# Substitutions in a nanobody designed against a YhcH/YjgK/YiaL family protein

The starting design was a 120-residue nanobody (VHH) that sat against strands and adjoining loops of its target, a YhcH/YjgK/YiaL family protein from Campylobacterales.

Target sequence: MAIITNIKYIQYFFNDSIALKYLYSVCKNGHKNQIRIFNLPLNSFKKEPITDNLFALEQNYITKSRADCFWESHKQYIDIQLHLSGIEQMEFNNINSFKISKPYDAARDLIIYEDNNYSNKIIMQKNDIAIFFPEDAHLGTAMYNKTPSNILKTVIKYPLRLWR

Starting nanobody: QVQLQESGGGLVQAGGSLRLSCAASGSDIDTYDMGWYRQAPGKQRELVAHSSVLDIIVYADSVKGRFTISRDNAKNTVYLQMNSLKPEDTAVYYCNAERDFFIVEGIDYWGQGTQVTVSS

Here is the predicted structure of the unmutated complex.
Amino acid sequence: MAIITNIKYIQYFFNDSIALKYLYSVCKNGHKNQIRIFNLPLNSFKKEPITDNLFALEQNYITKSRADCFWESHKQYIDIQLHLSGIEQMEFNNINSFKISKPYDAARDLIIYEDNNYSNKIIMQKNDIAIFFPEDAHLGTAMYNKTPSNILKTVIKYPLRLWR
Amino acid sequence: QVQLQESGGGLVQAGGSLRLSCAASGSDIDTYDMGWYRQAPGKQRELVAHSSVLDIIVYADSVKGRFTISRDNAKNTVYLQMNSLKPEDTAVYYCNAERDFFIVEGIDYWGQGTQVTVSS
């Protein structure tokens, strides 16, 4: 069940102290973790280790037309997505509402679904957090209000087996 | 753009071992899904081993327990350790780098291949 929240309130939903410290650090002006993300080249990402079991995918991209976006879910990792800059429209719903387009790719931990307009729509901005569990199909990278936006984001890939 | 060069192939007796290397240039491999594929004469190219950006590793059933894929990010190199080789492992082995992080259909890059021949 997806959690839509903000960096101010994340501790009410999530209590892993090491992961929380990382999330706070990327939001702190002048911190090396923030500086690294803000210096990412456009259309790139960096895999940043947090612990032996946790890493983040730190990302820089431009939002695109919703027609070019895809629906996805994961089985092994929970996505903890934190926006740092820009405005992105995201959508989510339970995987039971979708027809699978591409079956589970174990190597990429990825299922891709056929488009479905029966969804929950959210606008993600600076300091907003979305947590997507395996039952949460989600669509990202979409323009809000048909306006391209440069997104700076970090996504912790959190192993499901470690979630408490 | 990434460029891939395989090495380490050759002739080996059944039961032997080889280590293949795939040296990458032009981009860091830690942001790519990396794979080893093989193609025997008259057959389709098939997946042997795959290491995703998420560090999830998948092997073909025919090589599980005998082959190991690994990365050395400092050397920008991917390896395939091949143990307990069988004549049916004879093929040209190709390194592949794939990146589809922001799009459904990614762009992939292939090496030129290295021949592995296992004699009985």

Residues are numbered sequentially along each chain, not by an antibody scheme. In CDR2, binder L54 lay against target F55, Y77 and K157, binder D55 paired with target K47, and binder H50, I56 and V58 gathered around target A107. In CDR3, binder F101 and F102 covered a surface including target F45, Q59 and Y61. Binder D33, E98 and D100 formed salt bridges with target R108. All structures and binding effects described here came from computation rather than experiment.

Each trial was compared with the baseline, the best design up to that point.

## Trial 1: D55E and E98N

Our model suggested that D55E with E98N left recognition of the target about the same. The longer E55 kept the salt bridge to target K47 and also packed against it, while N98 replaced the salt bridge to target R108 with a hydrogen bond. Elsewhere, binder E105 gained a salt bridge to target K102. Gains and losses may have cancelled, and neither substitution was kept.

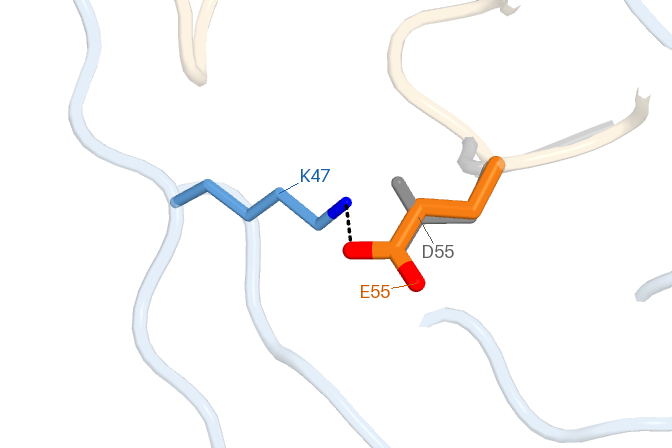
D55E beside target K47, with the old side chain in gray, the new one in orange and the target in blue. The close-ups each come from a single predicted structure, whose polar contacts are dashed; a bond that most other predictions lack is treated as absent in the text.

## Trial 2: D55N

Binding was examined for the D55N variant, and the predicted result was a gain over the baseline. Asparagine, neutral but similar in size to aspartate, exchanged the salt bridge with target K47 for a hydrogen bond, and neighbouring binder L54 gained contact with target R108. An amide may satisfy the lysine while costing less to withdraw from water than a carboxylate. D55N was carried forward.

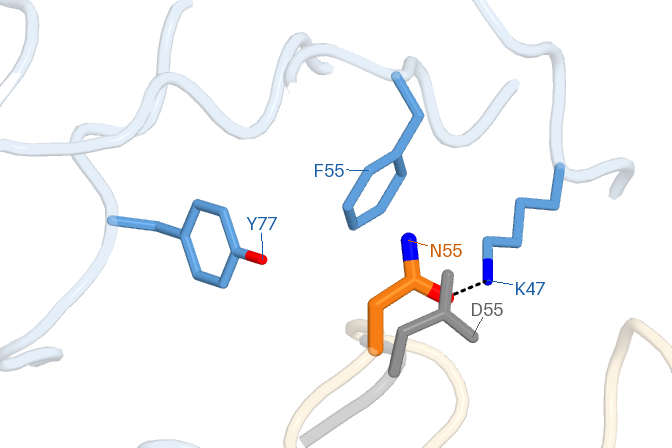
D55N with target K47, F55 and Y77.

## Trial 3: I103F

I103F appeared to improve predicted binding. Neither isoleucine nor phenylalanine at this CDR3 position made a persistent contact with the target, so the contacts did not explain the gain. An effect on loop shape was possible. I103F joined the baseline.

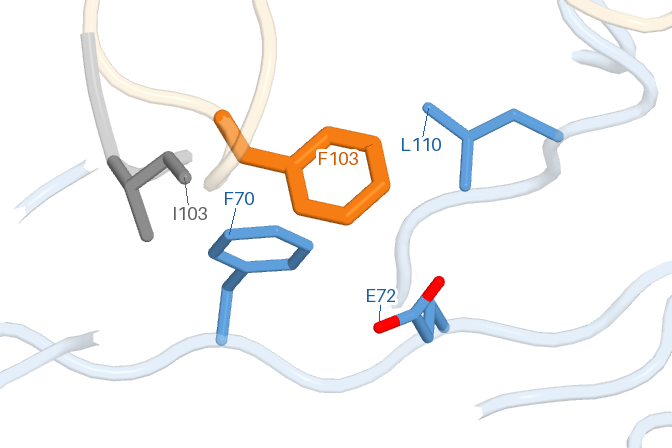
I103F near target F70, E72 and L110, with the old binder laid onto the new pose.

## Trial 4: V58M, D100R and F102L

Our model suggested that V58M, D100R and F102L together enhanced recognition of the target. In CDR2, M58 reached target A106 as well as A107. In CDR3, D100 had only grazed target R108 in the baseline, whereas R100 packed against it despite their shared positive charge. Arginines can stack their flat guanidinium groups, which may have made this tolerable.

The smaller L102 gave up target Q59, kept Y61 and made a backbone hydrogen bond to K64. Binder F101 gained target N43 and S44, while binder I56 lost target Y77 and D109. All three substitutions were kept, although none could be credited individually.

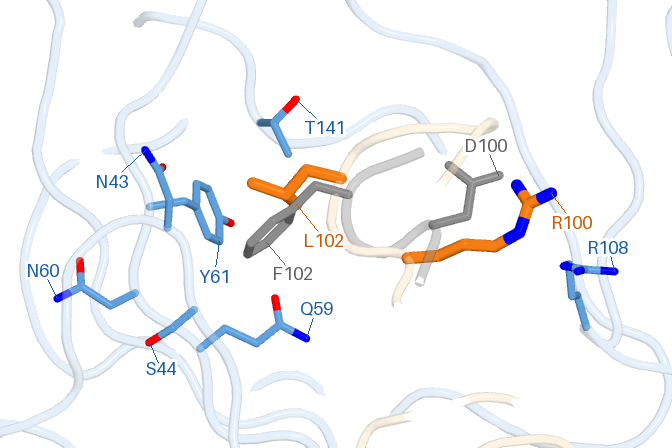
F102L and D100R with target residues including Q59, Y61 and R108.

## Trial 5: S52N, L54R and I56Y

For the variant combining S52N, L54R and I56Y, the computed result was a large loss relative to the baseline. The complex could not be modelled reliably, so the new contacts were unknown. Previously, binder S52 had hydrogen-bonded to the backbone of target A107, binder L54 had nestled among target F55, Y77, R108 and K157, and binder I56 had touched target Q76 and A107.

Larger side chains may have crowded CDR2, and R54 would have brought positive charge toward target R108 and K157, but no single cause was isolated. The baseline was retained.

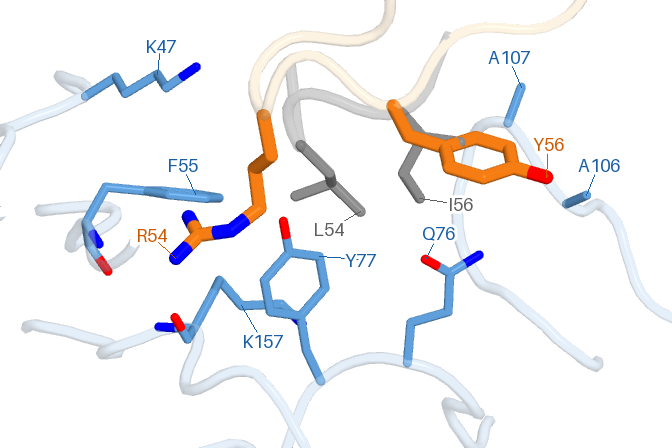
L54R and I56Y near target F55, Y77, A107 and K157, with the variant laid onto the earlier design's pose.

## Trial 6: R99F

R99F appeared to strengthen binding in the model. This CDR3 residue lay against target F45 both before and after the substitution. A phenyl ring probably made a better partner for that aromatic side chain than a flexible, charged arginine did. R99F was carried forward.

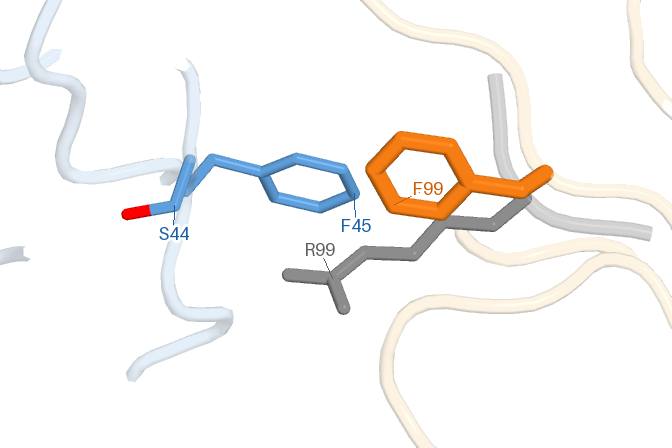
R99F with target S44 and F45.

## Trial 7: D33E and S52G

Our model suggested that D33E with S52G enhanced recognition of the target. In CDR1, E33 rested against target R108 without the salt bridge that D33 had made. In CDR2, G52 lost the hydrogen bond to the target A107 backbone and only brushed target K47. Binder L54 also lost contact with target R108.

These changes were mostly losses and did not account for the gain, although glycine may have let the loop settle differently. Both substitutions entered the baseline, their separate effects unknown.

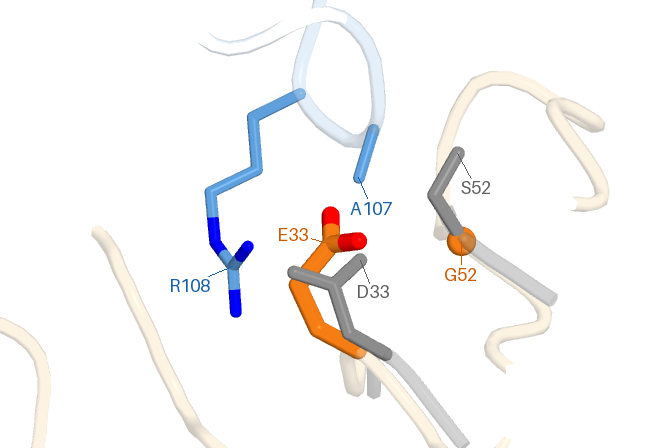
D33E and S52G with target A107 and R108.

## Trial 8: I56M and R100Q

Binding was examined for I56M with R100Q, and the prediction was a loss relative to the baseline. M56 kept target A107 and added Q76. Q100 removed the like-charge pairing with target R108, but only skimmed that residue and target F45. The arginine's packing may have been worth more than its repulsion cost, or the branched isoleucine may have suited CDR2 better. Neither substitution was kept.

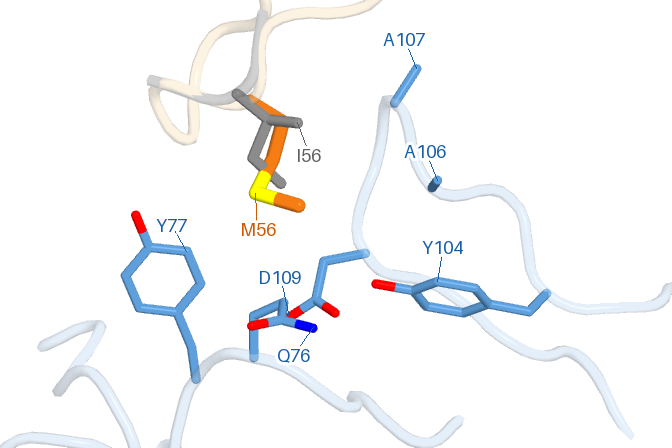
I56M with target residues including Q76, Y77 and A107.

## Trial 9: F101A

F101A appeared to impair predicted binding severely. The CDR3 phenylalanine had spanned target N43, S44, F45 and Q59, whereas alanine reached only F45. Binder V104 also lost target I112. Removing the ring probably left a broad patch of the strand surface uncovered, and F101 was retained.

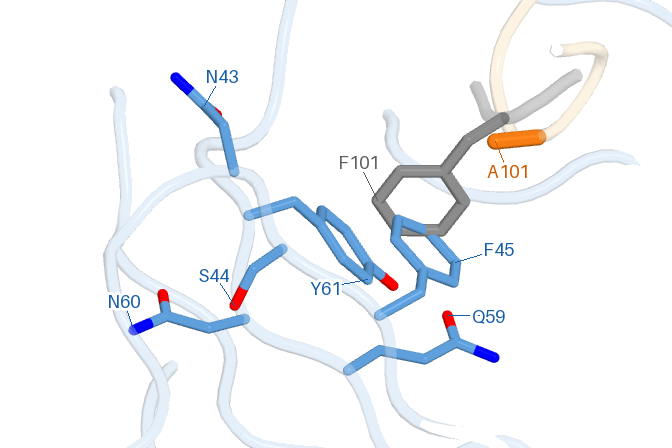
F101A with target residues including N43, S44, F45 and Q59.

## Trial 10: H50M, V53Y and E98Q

Our model suggested that H50M, V53Y and E98Q together greatly hindered recognition of the target. M50 largely lost the histidine's contact with target A107, and Q98 made a hydrogen bond to target R108 in place of a salt bridge. Y53 kept the backbone hydrogen bond to target K47 and added packing against target F45 and L57.

Contacts also shifted elsewhere. Binder L54 traded packing on target Y77 for R108, binder F101 gained target Y61, and binder V104 lost target F70 and K102. The bulky tyrosine may have displaced the loops, but its effect could not be separated from the others. The baseline was unchanged.

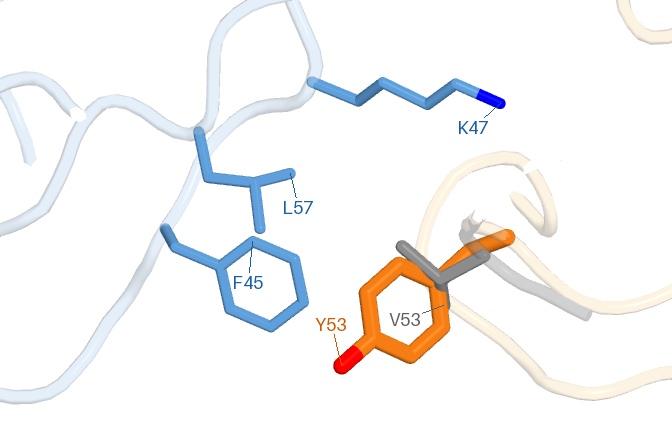
V53Y with target F45, K47 and L57.

## Trial 11: E98D

For the E98D variant, computed binding fell below the baseline. Both acids formed a salt bridge from CDR3 to target R108, so the type of contact did not explain the loss. The shorter aspartate may have paired less comfortably in this design, although the similarly short asparagine had been tolerated alongside D55E in the starting design. E98 was retained.

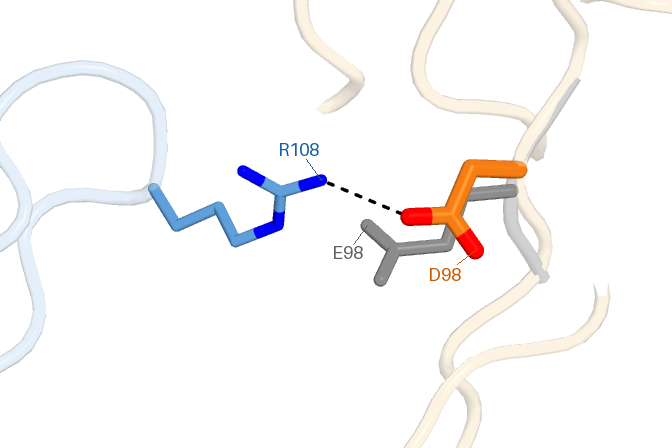
E98D with target R108.

## Trial 12: F101L

F101L appeared to weaken modelled binding. Leucine still touched target N43, S44, F45 and Q59, but binder V104 again lost target I112. Taken with the larger loss for alanine, this suggested that aliphatic bulk only partly replaced the broad, flat ring. F101 stayed in place.

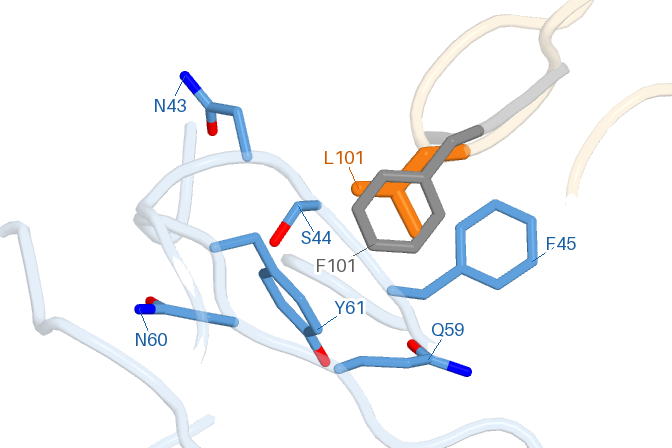
F101L with target residues including N43, S44, F45 and Q59.

## Trial 13: D30S

Our model suggested that D30S had little effect on recognition of the target. In CDR1, D30 had rested against target K47, which the serine scarcely reached. That contact therefore seemed to contribute little, and the substitution was not adopted.

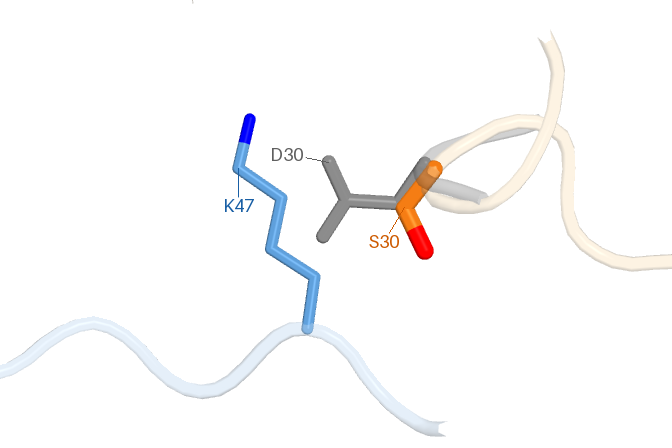
D30S with target K47.

## Trial 14: L102M

Binding was examined for the L102M variant, and the predicted result was near parity with the baseline. Methionine preserved the contact with target Y61 and the backbone hydrogen bond to target K64, and added packing against target K64 and T141. Binder F101 also gained target Y61. The cost of ordering a more flexible side chain may have offset the extra contact. L102 was retained.

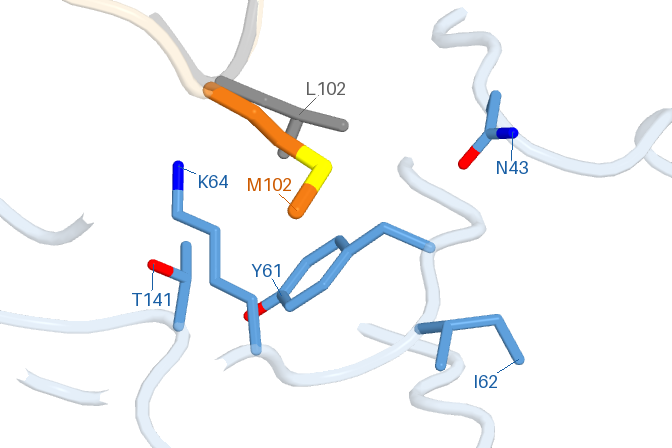
L102M with target residues including Y61, K64 and T141.

## Trial 15: I56R

I56R appeared to impair predicted binding. The arginine kept target A107, reached target Q76 and hydrogen-bonded to the backbone of target A106. These additions may not have repaid the cost of confining a long, charged side chain. A preference for a compact hydrophobic residue would also fit the losses with tyrosine and methionine here, though both had come with other substitutions. I56 was retained.

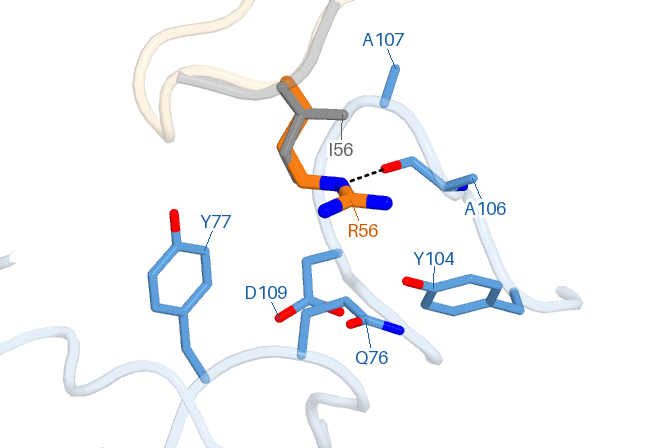
I56R with target residues including Q76, A106 and A107.

## The final design: D33E, S52G, D55N, V58M, R99F, D100R, F102L and I103F

The best design was the baseline established in trial 7. It was predicted to bind far better than the starting nanobody, and its interface was modelled with confidence.

Final nanobody: QVQLQESGGGLVQAGGSLRLSCAASGSDIDTYEMGWYRQAPGKQRELVAHSGVLNIIMYADSVKGRFTISRDNAKNTVYLQMNSLKPEDTAVYYCNAEFRFLFVEGIDYWGQGTQVTVSS

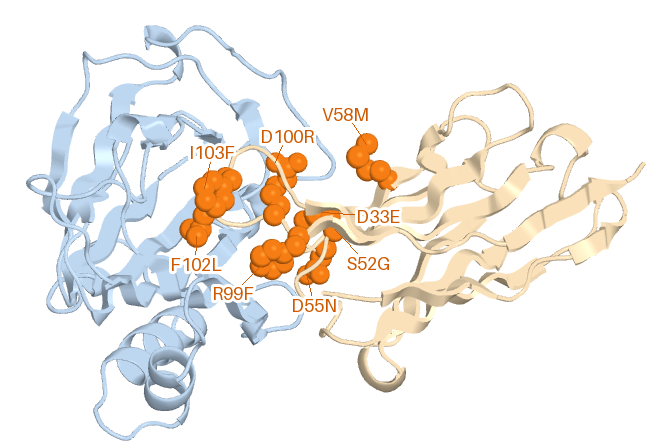
The whole final complex, with the target in pale blue, the binder in pale orange and side chains that differ from the start as orange spheres.

## What the predictions favored

On the target's strands, the predictions favored hydrophobic cover from CDR3: an aromatic ring at binder position 99 against target F45, and phenylalanine at 101 across target N43, S44, F45 and Q59. Leucine and methionine served about equally at binder position 102, beside target Y61. Phenylalanine was preferred to isoleucine at 103 despite lacking a lasting contact.

In CDR2, they favored a neutral amide at binder position 55 for target K47 and compact isoleucine at 56 for target A107. Binder L54 remained against target F55, Y77 and K157, but was never varied alone. Around target R108, glutamate was preferred to aspartate at binder position 98, yet the binder's other salt bridges to that arginine appeared dispensable. Binder E33, G52, M58 and R100 were supported only as parts of combinations.

The predictions argued against shrinking binder F101, placing arginine at 56, or enlarging several CDR2 side chains at once. They also disfavored the combination of H50M, V53Y and E98Q. Added contacts alone were a poor guide, and the shape and chemistry of each side chain seemed to matter more.